# A nanobody against holo-[acyl-carrier-protein] synthase

## The starting design

The target was bacterial holo-[acyl-carrier-protein] synthase, and the binder was a 113-residue nanobody. All structures and outcomes here were computed, and no affinity was measured.

Target sequence: MIHLSIETKKLKDIGKIQKEINDFFTKREQTENQITLAGKLAAKDAFLKGIGIEQPTDFYKKVEIDKMPSGRPFIRILDSNLSQQLSEYKISISISHTKEEAAAICIRYK

Starting nanobody: DVQLVESGGGLVQPGGSLRLSCAASESIGSIDYSAWYRQGPGEQRELVAVILSSGMKIYADSVKGRFTISRDNAKNMVYLLMSNLRPEDTAVYYCNRQKNGPWGQGTQVTVSS

Co-folded model of the target and the binder:
Amino acid sequence: MIHLSIETKKLKDIGKIQKEINDFFTKREQTENQITLAGKLAAKDAFLKGIGIEQPTDFYKKVEIDKMPSGRPFIRILDSNLSQQLSEYKISISISHTKEEAAAICIRYK
Amino acid sequence: DVQLVESGGGLVQPGGSLRLSCAASESIGSIDYSAWYRQGPGEQRELVAVILSSGMKIYADSVKGRFTISRDNAKNMVYLLMSNLRPEDTAVYYCNRQKNGPWGQGTQVTVSS
């Protein structure tokens, strides 16, 4: 089965997120600029809501958005229980930006 | 918002081939995916194939090896080449390139002997 989730974040709203950056991002992620953080948050939302986590607040720091040497984004699952539950799936992330918003796609498949 | 129009459907015998087309109403310079869905009689709409802006292609297991998704960015076109068609591929096929956009009318594919 192939599952697709899409989420967006407006850049004007990311200022509030930066004030609470420790709630949404790991320490490694916190050095990024606003447009990058918006893209990562959109990607985390797409992933977490796509696996059925309706209230993702407690899960944002259980995952990181990182980059392959090629520059392609991928999701790193830091929680061992979540990683085990998803071990049979492959997960692909795509992130794009405009001047006003970031969008992310999460595809989960076997 | 981009408007999408599906075409290329028809009646075909088992083992036959069709190419579906998806035209965009305006140029899309930075879309990050294109997808084909289908809905069979009495069934829910299901995802069939995705192509990401990177060129990565992902297929449902039921169509792997038989269907090919592709795109022509210069023409704002997305295609689904369907080969070795089976009766269970009978459905209305829809393309999607935009979150939360309305579904179009789709294009009917009927595989029948």

Residues are numbered sequentially along each chain, without an antibody numbering scheme.

The nanobody sat against a largely hydrophobic face formed by the target's strands. Its CDR1 residue Tyr33 lay on target Leu4, Ile6 and Ile105, and framework Leu47 met target Ile2. In CDR2, Val50, Leu52 and Ile58 gathered around target Ile107, while Met56 touched target Ser92. In CDR3, Lys99 rested on target Ile6, hydrogen-bonded to its backbone and formed a salt bridge with target Glu7.

Each trial mutated the template, meaning the best nanobody so far, and was compared with it.

## Trial 1: aspartate 32 to glutamine, lysine 99 to leucine

These mutations were predicted to compromise affinity. The variant could not be placed reliably on the target. Asp32 in CDR1 had held no steady contact, while leucine could not reproduce Lys99's salt bridge, but either change might have been responsible. The template stayed.

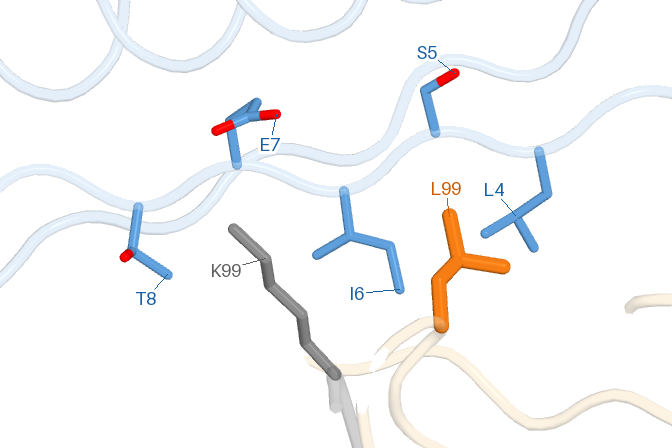
Lysine 99 to leucine, overlaid on the template's pose near target Ile6 and Glu7, with the old side chain gray, the new one orange and target residues blue. Only one of the repeated predictions is pictured each time, with dashes for its possible hydrogen bonds; the discussion ignores those that don't recur across predictions.

## Trial 2: valine 50 to alanine, serine 53 to tyrosine

Scoring this CDR2 pair suggested poorer binding, and no dependable pose emerged. Alanine may have left a gap where Val50 had met target Leu4 and Ile107. Alternatively, tyrosine may have been too bulky where Ser53 had only grazed target Ser94. Neither was kept.

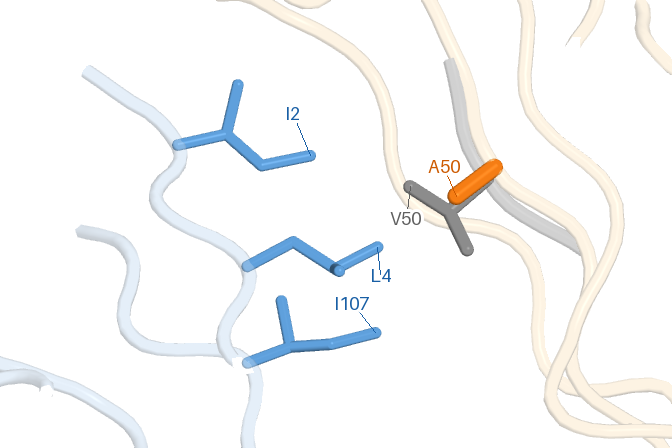
Valine 50 to alanine, overlaid on the template's pose near target Ile2, Leu4 and Ile107.

## Trial 3: aspartate 32 to leucine, leucine 52 to isoleucine, serine 53 to lysine, isoleucine 58 to valine

Taken together, these mutations appeared to favor binding in the model. Where aspartate had found no steady partner, Leu32 settled against target Ser94, Ile95, Ser96, Ala103, Ala104 and Ile105. Lys53 hydrogen-bonded to the backbone of target Ile95. Ile52 retained the contact with target Ile107, which Val58 gave up while still touching target Ile2 and Tyr109.

Elsewhere, nanobody Ser30 gained a hydrogen bond to target Ser96 and nanobody Lys64 one to the backbone of target Lys110, while Val50 left target Leu4. Covering a largely nonpolar patch and adding hydrogen bonds plausibly helped, although no mutation was isolated. This variant became the template.

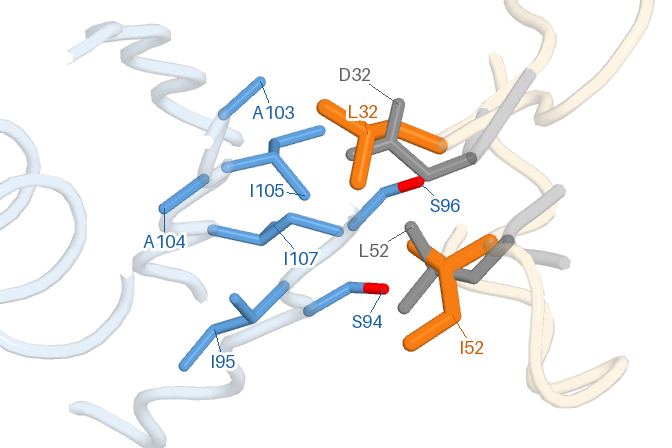
Aspartate 32 to leucine and leucine 52 to isoleucine, with target Ser94, Ile95, Ile105 and Ile107.

## Trial 4: tyrosine 33 to phenylalanine, serine 54 to phenylalanine

These mutations were predicted to leave affinity about the same. Phe33 kept target Ile6 and Ile105 but lost Leu4. In CDR2, Phe54 added target Pro73 to the Arg72 contact that serine had made. The tyrosine hydroxyl seemed dispensable, though a gain and a loss could have cancelled. The template was unchanged.

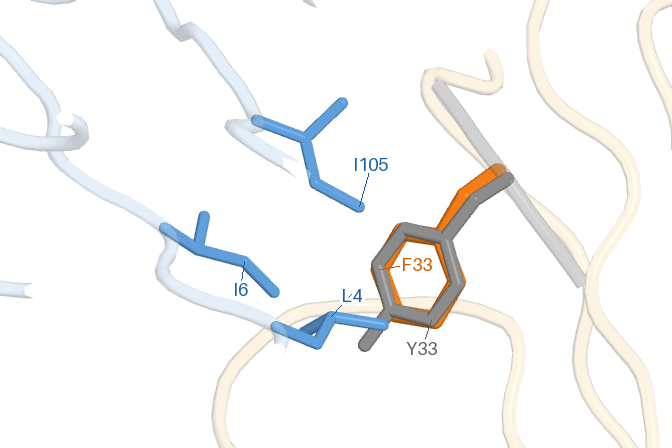
Tyrosine 33 to phenylalanine, with target Leu4, Ile6 and Ile105.

## Trial 5: tyrosine 33 to tryptophan, valine 50 to histidine, lysine 53 to leucine, tyrosine 59 to phenylalanine

Scoring this set suggested much poorer binding, with no trustworthy pose. Tryptophan and histidine may have crowded the hydrophobic face, and leucine's side chain could not replace Lys53's hydrogen bond. Tyr59 in CDR2 had merely brushed target Ile2. The set was dropped.

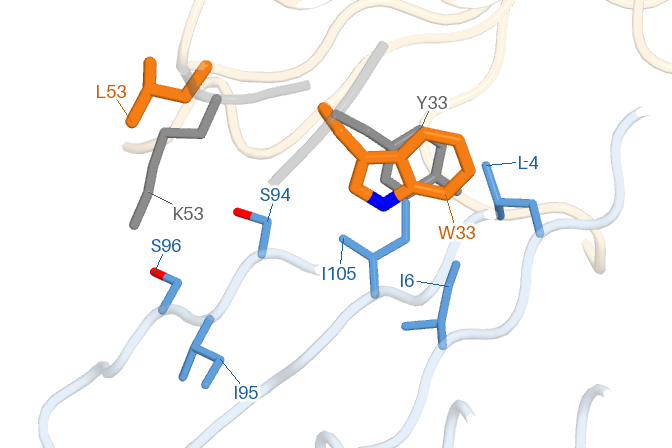
Tyrosine 33 to tryptophan and lysine 53 to leucine, overlaid on the template's pose near target Ile6, Ile95 and Ile105.

## Trial 6: tyrosine 33 to phenylalanine, lysine 53 to histidine, serine 54 to phenylalanine

In combination, these mutations appeared to disfavor binding in the model. Both phenylalanines kept their predecessors' contacts, but His53 only skimmed target Ser94, and Leu32 lost target Ser96. The variant differed from that of trial 4 only at position 53, which pointed to the histidine. It probably lacked lysine's reach to the backbone of target Ile95. The template stood.

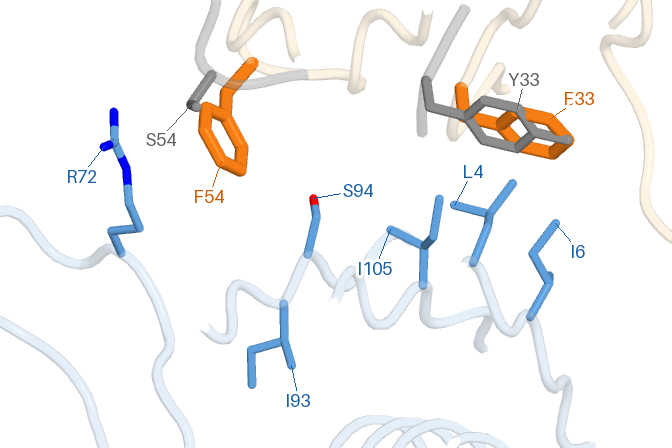
Tyrosine 33 and serine 54 to phenylalanine, with target Leu4, Ile6, Arg72 and Ile105.

## Trial 7: tyrosine 33 to tryptophan, valine 50 to proline

This pair was predicted to compromise affinity and was not retained. Trp33 kept tyrosine's partners, Pro50 added target Ile2 and Leu4 to Ile107, and Ile52 gained target Ile105. However, Leu32 lost target Ser96 and Lys64 lost its hydrogen bond. The contacts did not clearly explain the result, though proline may have strained the nanobody's strand.

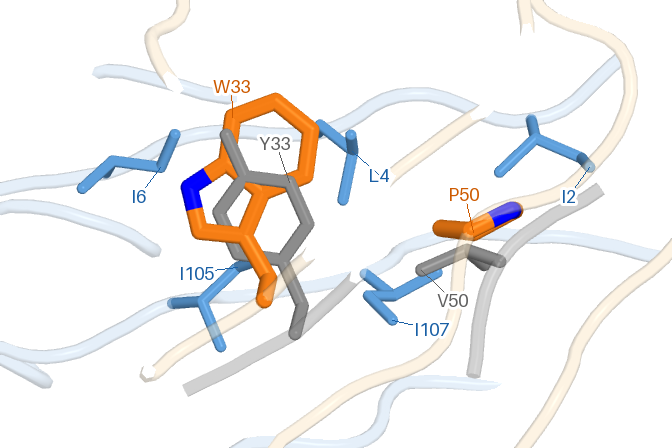
Tyrosine 33 to tryptophan and valine 50 to proline, with target Ile2, Leu4, Ile6 and Ile107.

## Trial 8: leucine 32 to phenylalanine, tyrosine 33 to glutamate

Scoring these CDR1 mutations suggested far poorer binding, and the placement became uncertain. Glutamate would have brought a charge against target Leu4, Ile6 and Ile105, where burying it should be costly. Phenylalanine may also have overfilled Leu32's niche. Both were discarded.

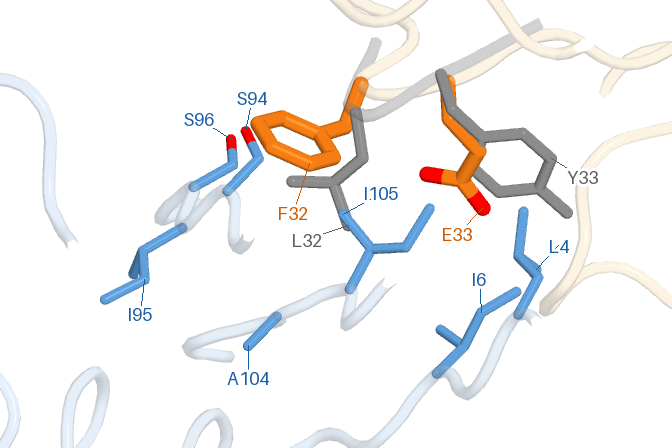
Leucine 32 to phenylalanine and tyrosine 33 to glutamate, overlaid on the template's pose near target Ile6, Ser94 and Ile105.

## Trial 9: serine 30 to phenylalanine, leucine 32 to valine, lysine 53 to leucine, valine 58 to isoleucine

As a group, these mutations appeared to disfavor binding in the model. Phe30 in CDR1 traded a hydrogen bond for packing against target Ser96, Thr98, Glu101 and Ala103, and Ile58 regained target Ile107. The shorter Val32 lost target Ile95, Ser96 and Ala104, while Leu53 and Lys64 made no hydrogen bonds to the target. Ile52 also left target Ile107. The new packing apparently could not offset these losses, and the template remained.

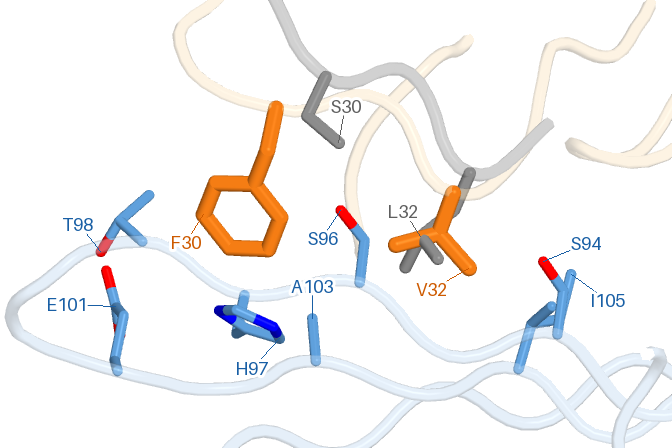
Leucine 32 to valine and serine 30 to phenylalanine, with target Ser94, Ser96, Thr98 and Ala103.

## Trial 10: serine 54 to phenylalanine, methionine 56 to isoleucine, tyrosine 59 to histidine

These CDR2 mutations were predicted to boost affinity greatly. Phe54 spread across target Gly71, Arg72 and Pro73, a stretch offering backbone and side-chain surfaces suited to a flat ring. Ile56 kept target Ser92 and exchanged Tyr109 for Arg72, while His59, like tyrosine, hardly touched target Ile2. Nanobody Ile52 gained target Ser92 and Ile93, although Ser30 lost its hydrogen bond and Tyr33 left target Leu4.

Phe54 had brought no net gain in trial 4, so the improvement may have depended on its neighbors. All three mutations entered the template.

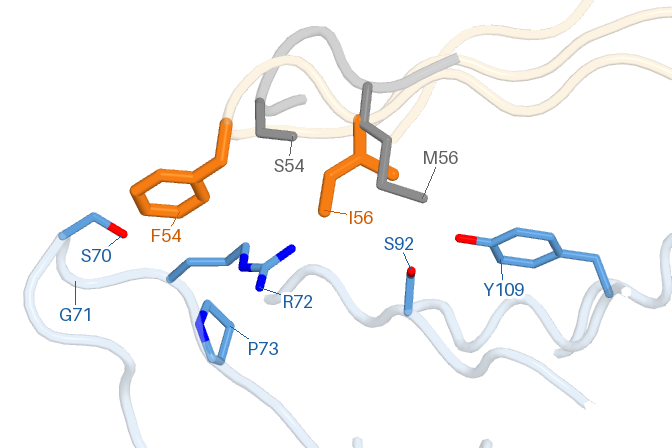
Serine 54 to phenylalanine and methionine 56 to isoleucine, with target Gly71, Arg72, Pro73 and Ser92.

## Trial 11: valine 50 to isoleucine, isoleucine 52 to leucine, phenylalanine 54 to alanine, isoleucine 56 to alanine

Scoring this set suggested much poorer binding. Ile50 still met target Ile107, but Leu52 shifted off target Ser92, Ile93 and Ser94 toward Ile105. Ala54 scarcely reached target Arg72, and Ala56 had no steady partner. Uncovering this side of the site probably caused the decline, and the template was kept.

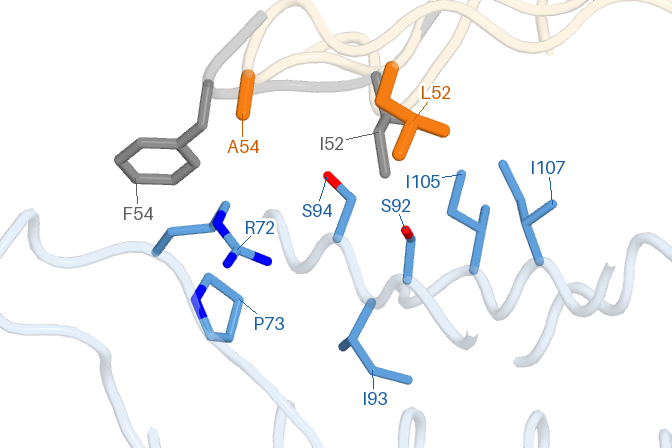
Isoleucine 52 to leucine and phenylalanine 54 to alanine, with target Arg72, Pro73, Ser92 and Ile107.

## Trial 12: serine 30 to glycine, phenylalanine 54 to serine, histidine 59 to tyrosine

Together, these mutations appeared to disfavor binding strongly in the model. Gly30 made a backbone hydrogen bond to target Ser96, and Tyr59 stayed peripheral. Ser54 kept target Arg72 but lost Gly71 and Pro73. Leu32's backbone hydrogen bond to target Ser94 also disappeared, as did some packing by Val50 and Ile52. Losing the ring was a plausible cause, though it was not isolated. The template stayed.

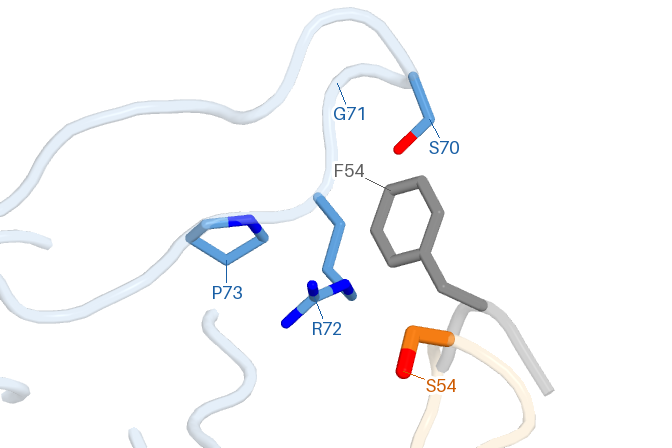
Phenylalanine 54 to serine, with target Gly71, Arg72 and Pro73.

## Trial 13: tyrosine 33 to threonine, isoleucine 52 to arginine, phenylalanine 54 to isoleucine

These mutations were predicted to compromise affinity severely and yielded no reliable pose. They removed two aromatic rings and put a long, charged side chain where Ile52 had nestled against target Ile93 and Ile107. Any of these changes could have disrupted the fit, and none was kept.

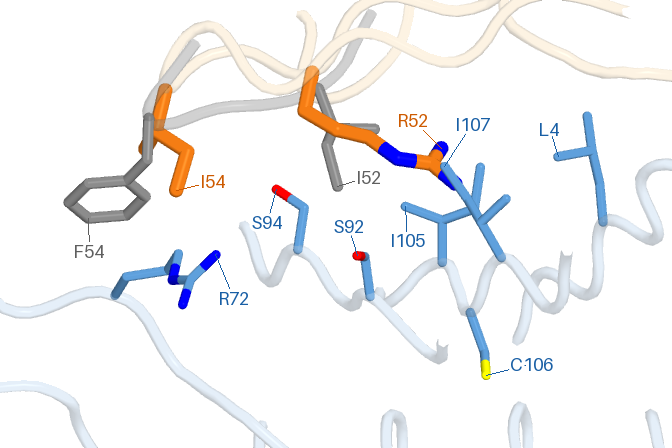
Isoleucine 52 to arginine and phenylalanine 54 to isoleucine, overlaid on the template's pose near target Arg72, Ser92 and Ile107.

## Trial 14: serine 30 to arginine, tyrosine 33 to histidine, phenylalanine 54 to alanine, valine 58 to alanine

Scoring these mutations suggested far poorer binding, without a settled pose. Ser30 had been marginal, but histidine offered a more polar ring to target Ile6 and Ile105. The alanines probably left target Pro73, Ile2 and Tyr109 less covered. The template was retained.

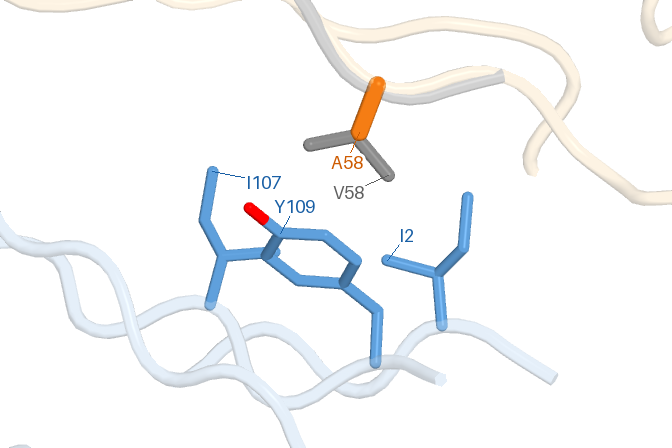
Valine 58 to alanine, overlaid on the template's pose near target Ile2, Ile107 and Tyr109.

## Trial 15: lysine 57 to alanine, lysine 99 to isoleucine

Taken as a pair, these mutations appeared to favor binding in the model. Neither lysine nor alanine at CDR2 position 57 held a steady contact. Lys99 had already lost its salt bridge in this template, and Ile99 gave up the hydrogen bond too, while still resting on target Ile6.

The contacts did not explain the gain. A nonpolar partner may have suited target Ile6, although the related leucine had belonged to a poorer variant in trial 1, on another template and alongside Gln32. Both mutations joined the template.

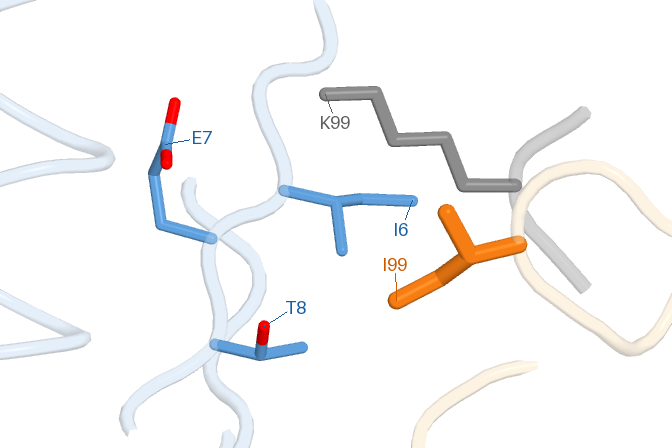
Lysine 99 to isoleucine, with target Ile6, Glu7 and Thr8.

## Trial 16: tyrosine 33 to arginine, valine 58 to tyrosine

This pair was predicted to compromise affinity sharply, and no convincing pose was found. Arginine would have put a charge against target Ile6 and Ile105, and tyrosine added bulk beside target Ile2 and Tyr109. Neither was adopted.

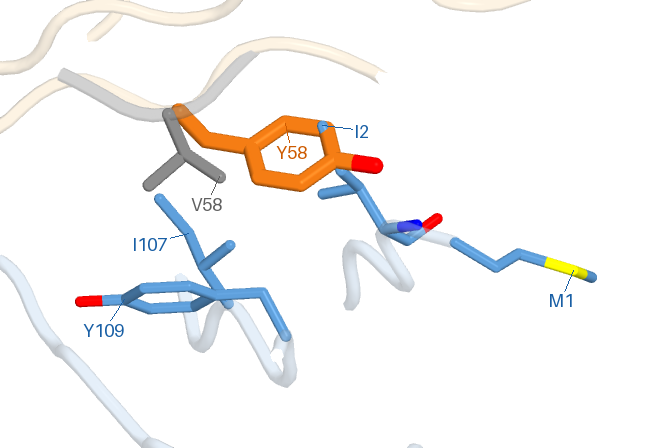
Valine 58 to tyrosine, overlaid on the template's pose near target Ile2, Ile107 and Tyr109.

## Trial 17: serine 30 to threonine, leucine 32 to asparagine, isoleucine 52 to threonine, lysine 53 to serine

Scoring this set suggested much poorer binding and left the pose unresolved. Polar residues replaced Leu32 and Ile52, which had both leaned on target Ile105, probably weakening the hydrophobic center. Serine was also likely too short to make Lys53's hydrogen bond. The template stood.

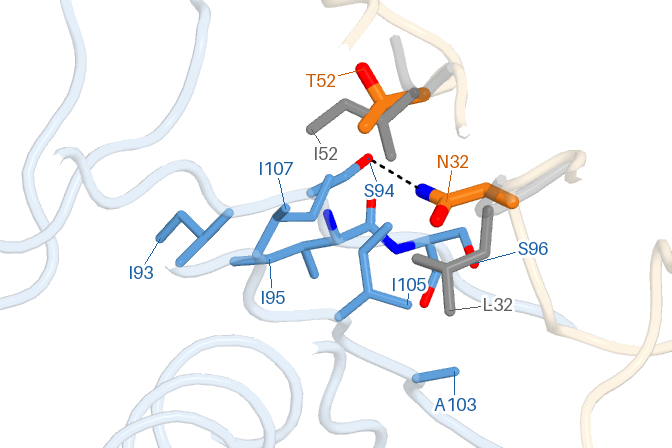
Leucine 32 to asparagine and isoleucine 52 to threonine, with target Ser94, Ile95, Ile105 and Ile107.

## Trial 18: phenylalanine 54 to methionine, valine 58 to tyrosine, histidine 59 to phenylalanine

Combined, these mutations appeared to disfavor binding strongly in the model. Tyr58 hydrogen-bonded to target Ser92 and reached Ile107 but left Ile2, while Phe59 remained marginal. Met54 held only target Arg72, and Ile52 lost target Ser92 and Ile93. The new hydrogen bond apparently did not compensate for the disturbed packing. The template was unchanged.

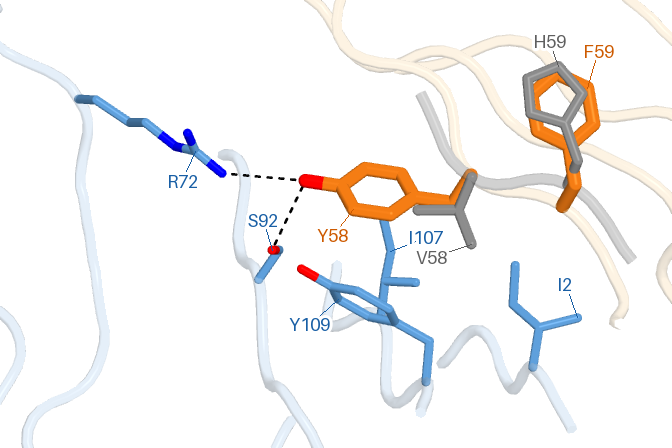
Valine 58 to tyrosine and histidine 59 to phenylalanine, with target Ile2, Ser92, Ile107 and Tyr109.

## Trial 19: leucine 32 to lysine, isoleucine 52 to leucine, phenylalanine 54 to serine, valine 58 to isoleucine

These mutations were predicted to compromise affinity severely, with no dependable placement. The changes at positions 52 and 58 were conservative, but lysine brought charge to the patch around target Ala103 and Ile105, and serine removed the ring from target Pro73. These seemed the likelier causes. The set was dropped.

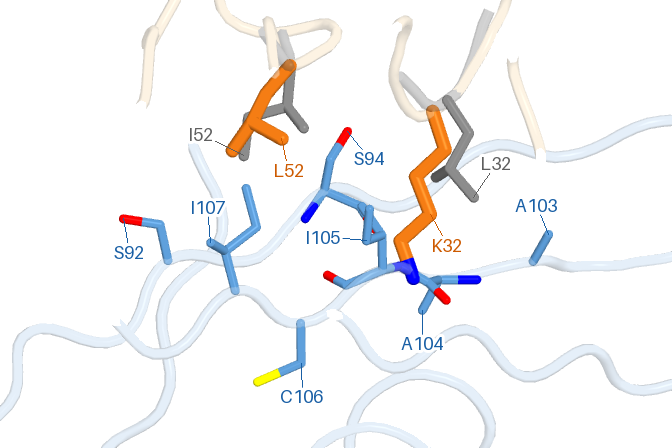
Leucine 32 to lysine and isoleucine 52 to leucine, overlaid on the template's pose near target Ser94, Ala103, Ile105 and Ile107.

## What this target wants from a binder

The best design came from trial 15 and also carried the mutations of trials 3 and 10. Its interface was modelled with confidence, and its predicted binding was far better than that of the starting nanobody.

Final nanobody: DVQLVESGGGLVQPGGSLRLSCAASESIGSILYSAWYRQGPGEQRELVAVIIKFGIAVHADSVKGRFTISRDNAKNMVYLLMSNLRPEDTAVYYCNRQINGPWGQGTQVTVSS

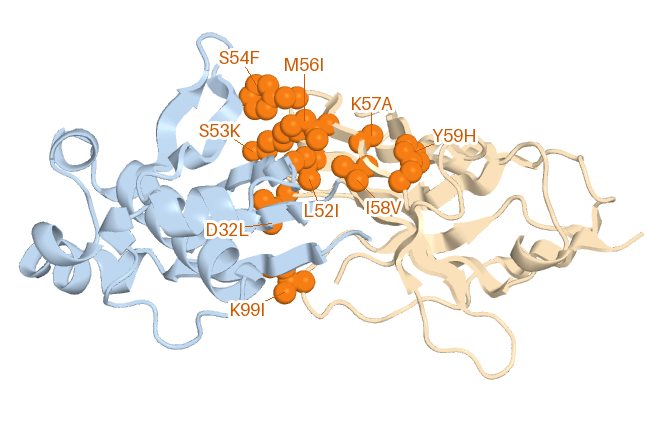
The final complex, with the target pale blue, the nanobody pale orange and side chains that differ from the start as orange spheres.

The predictions favored close hydrophobic coverage of the target's strands. On the nanobody, that meant leucine at 32 against target Ser94, Ile95 and Ala103 to Ile105, and tyrosine or perhaps phenylalanine at 33 over target Ile6 and Ile105. Leu47, Val50, Ile52 and Val58 supplied aliphatic packing across target Ile2, Leu4, Ile107 and Tyr109, with Ile99 on target Ile6.

Toward the edge, the predictions favored phenylalanine at nanobody position 54 over target Gly71 to Pro73, accompanied by isoleucine at 56 against target Ser92. Lysine at 53 provided a hydrogen bond to the backbone of target Ile95.

They disfavored variants with charged or small polar residues at nanobody positions 32, 33 or 52, tryptophan at 33, tyrosine at 58, or replacements for Lys53 or Phe54. Because mutations always came in groups, these preferences were best supported as a combination.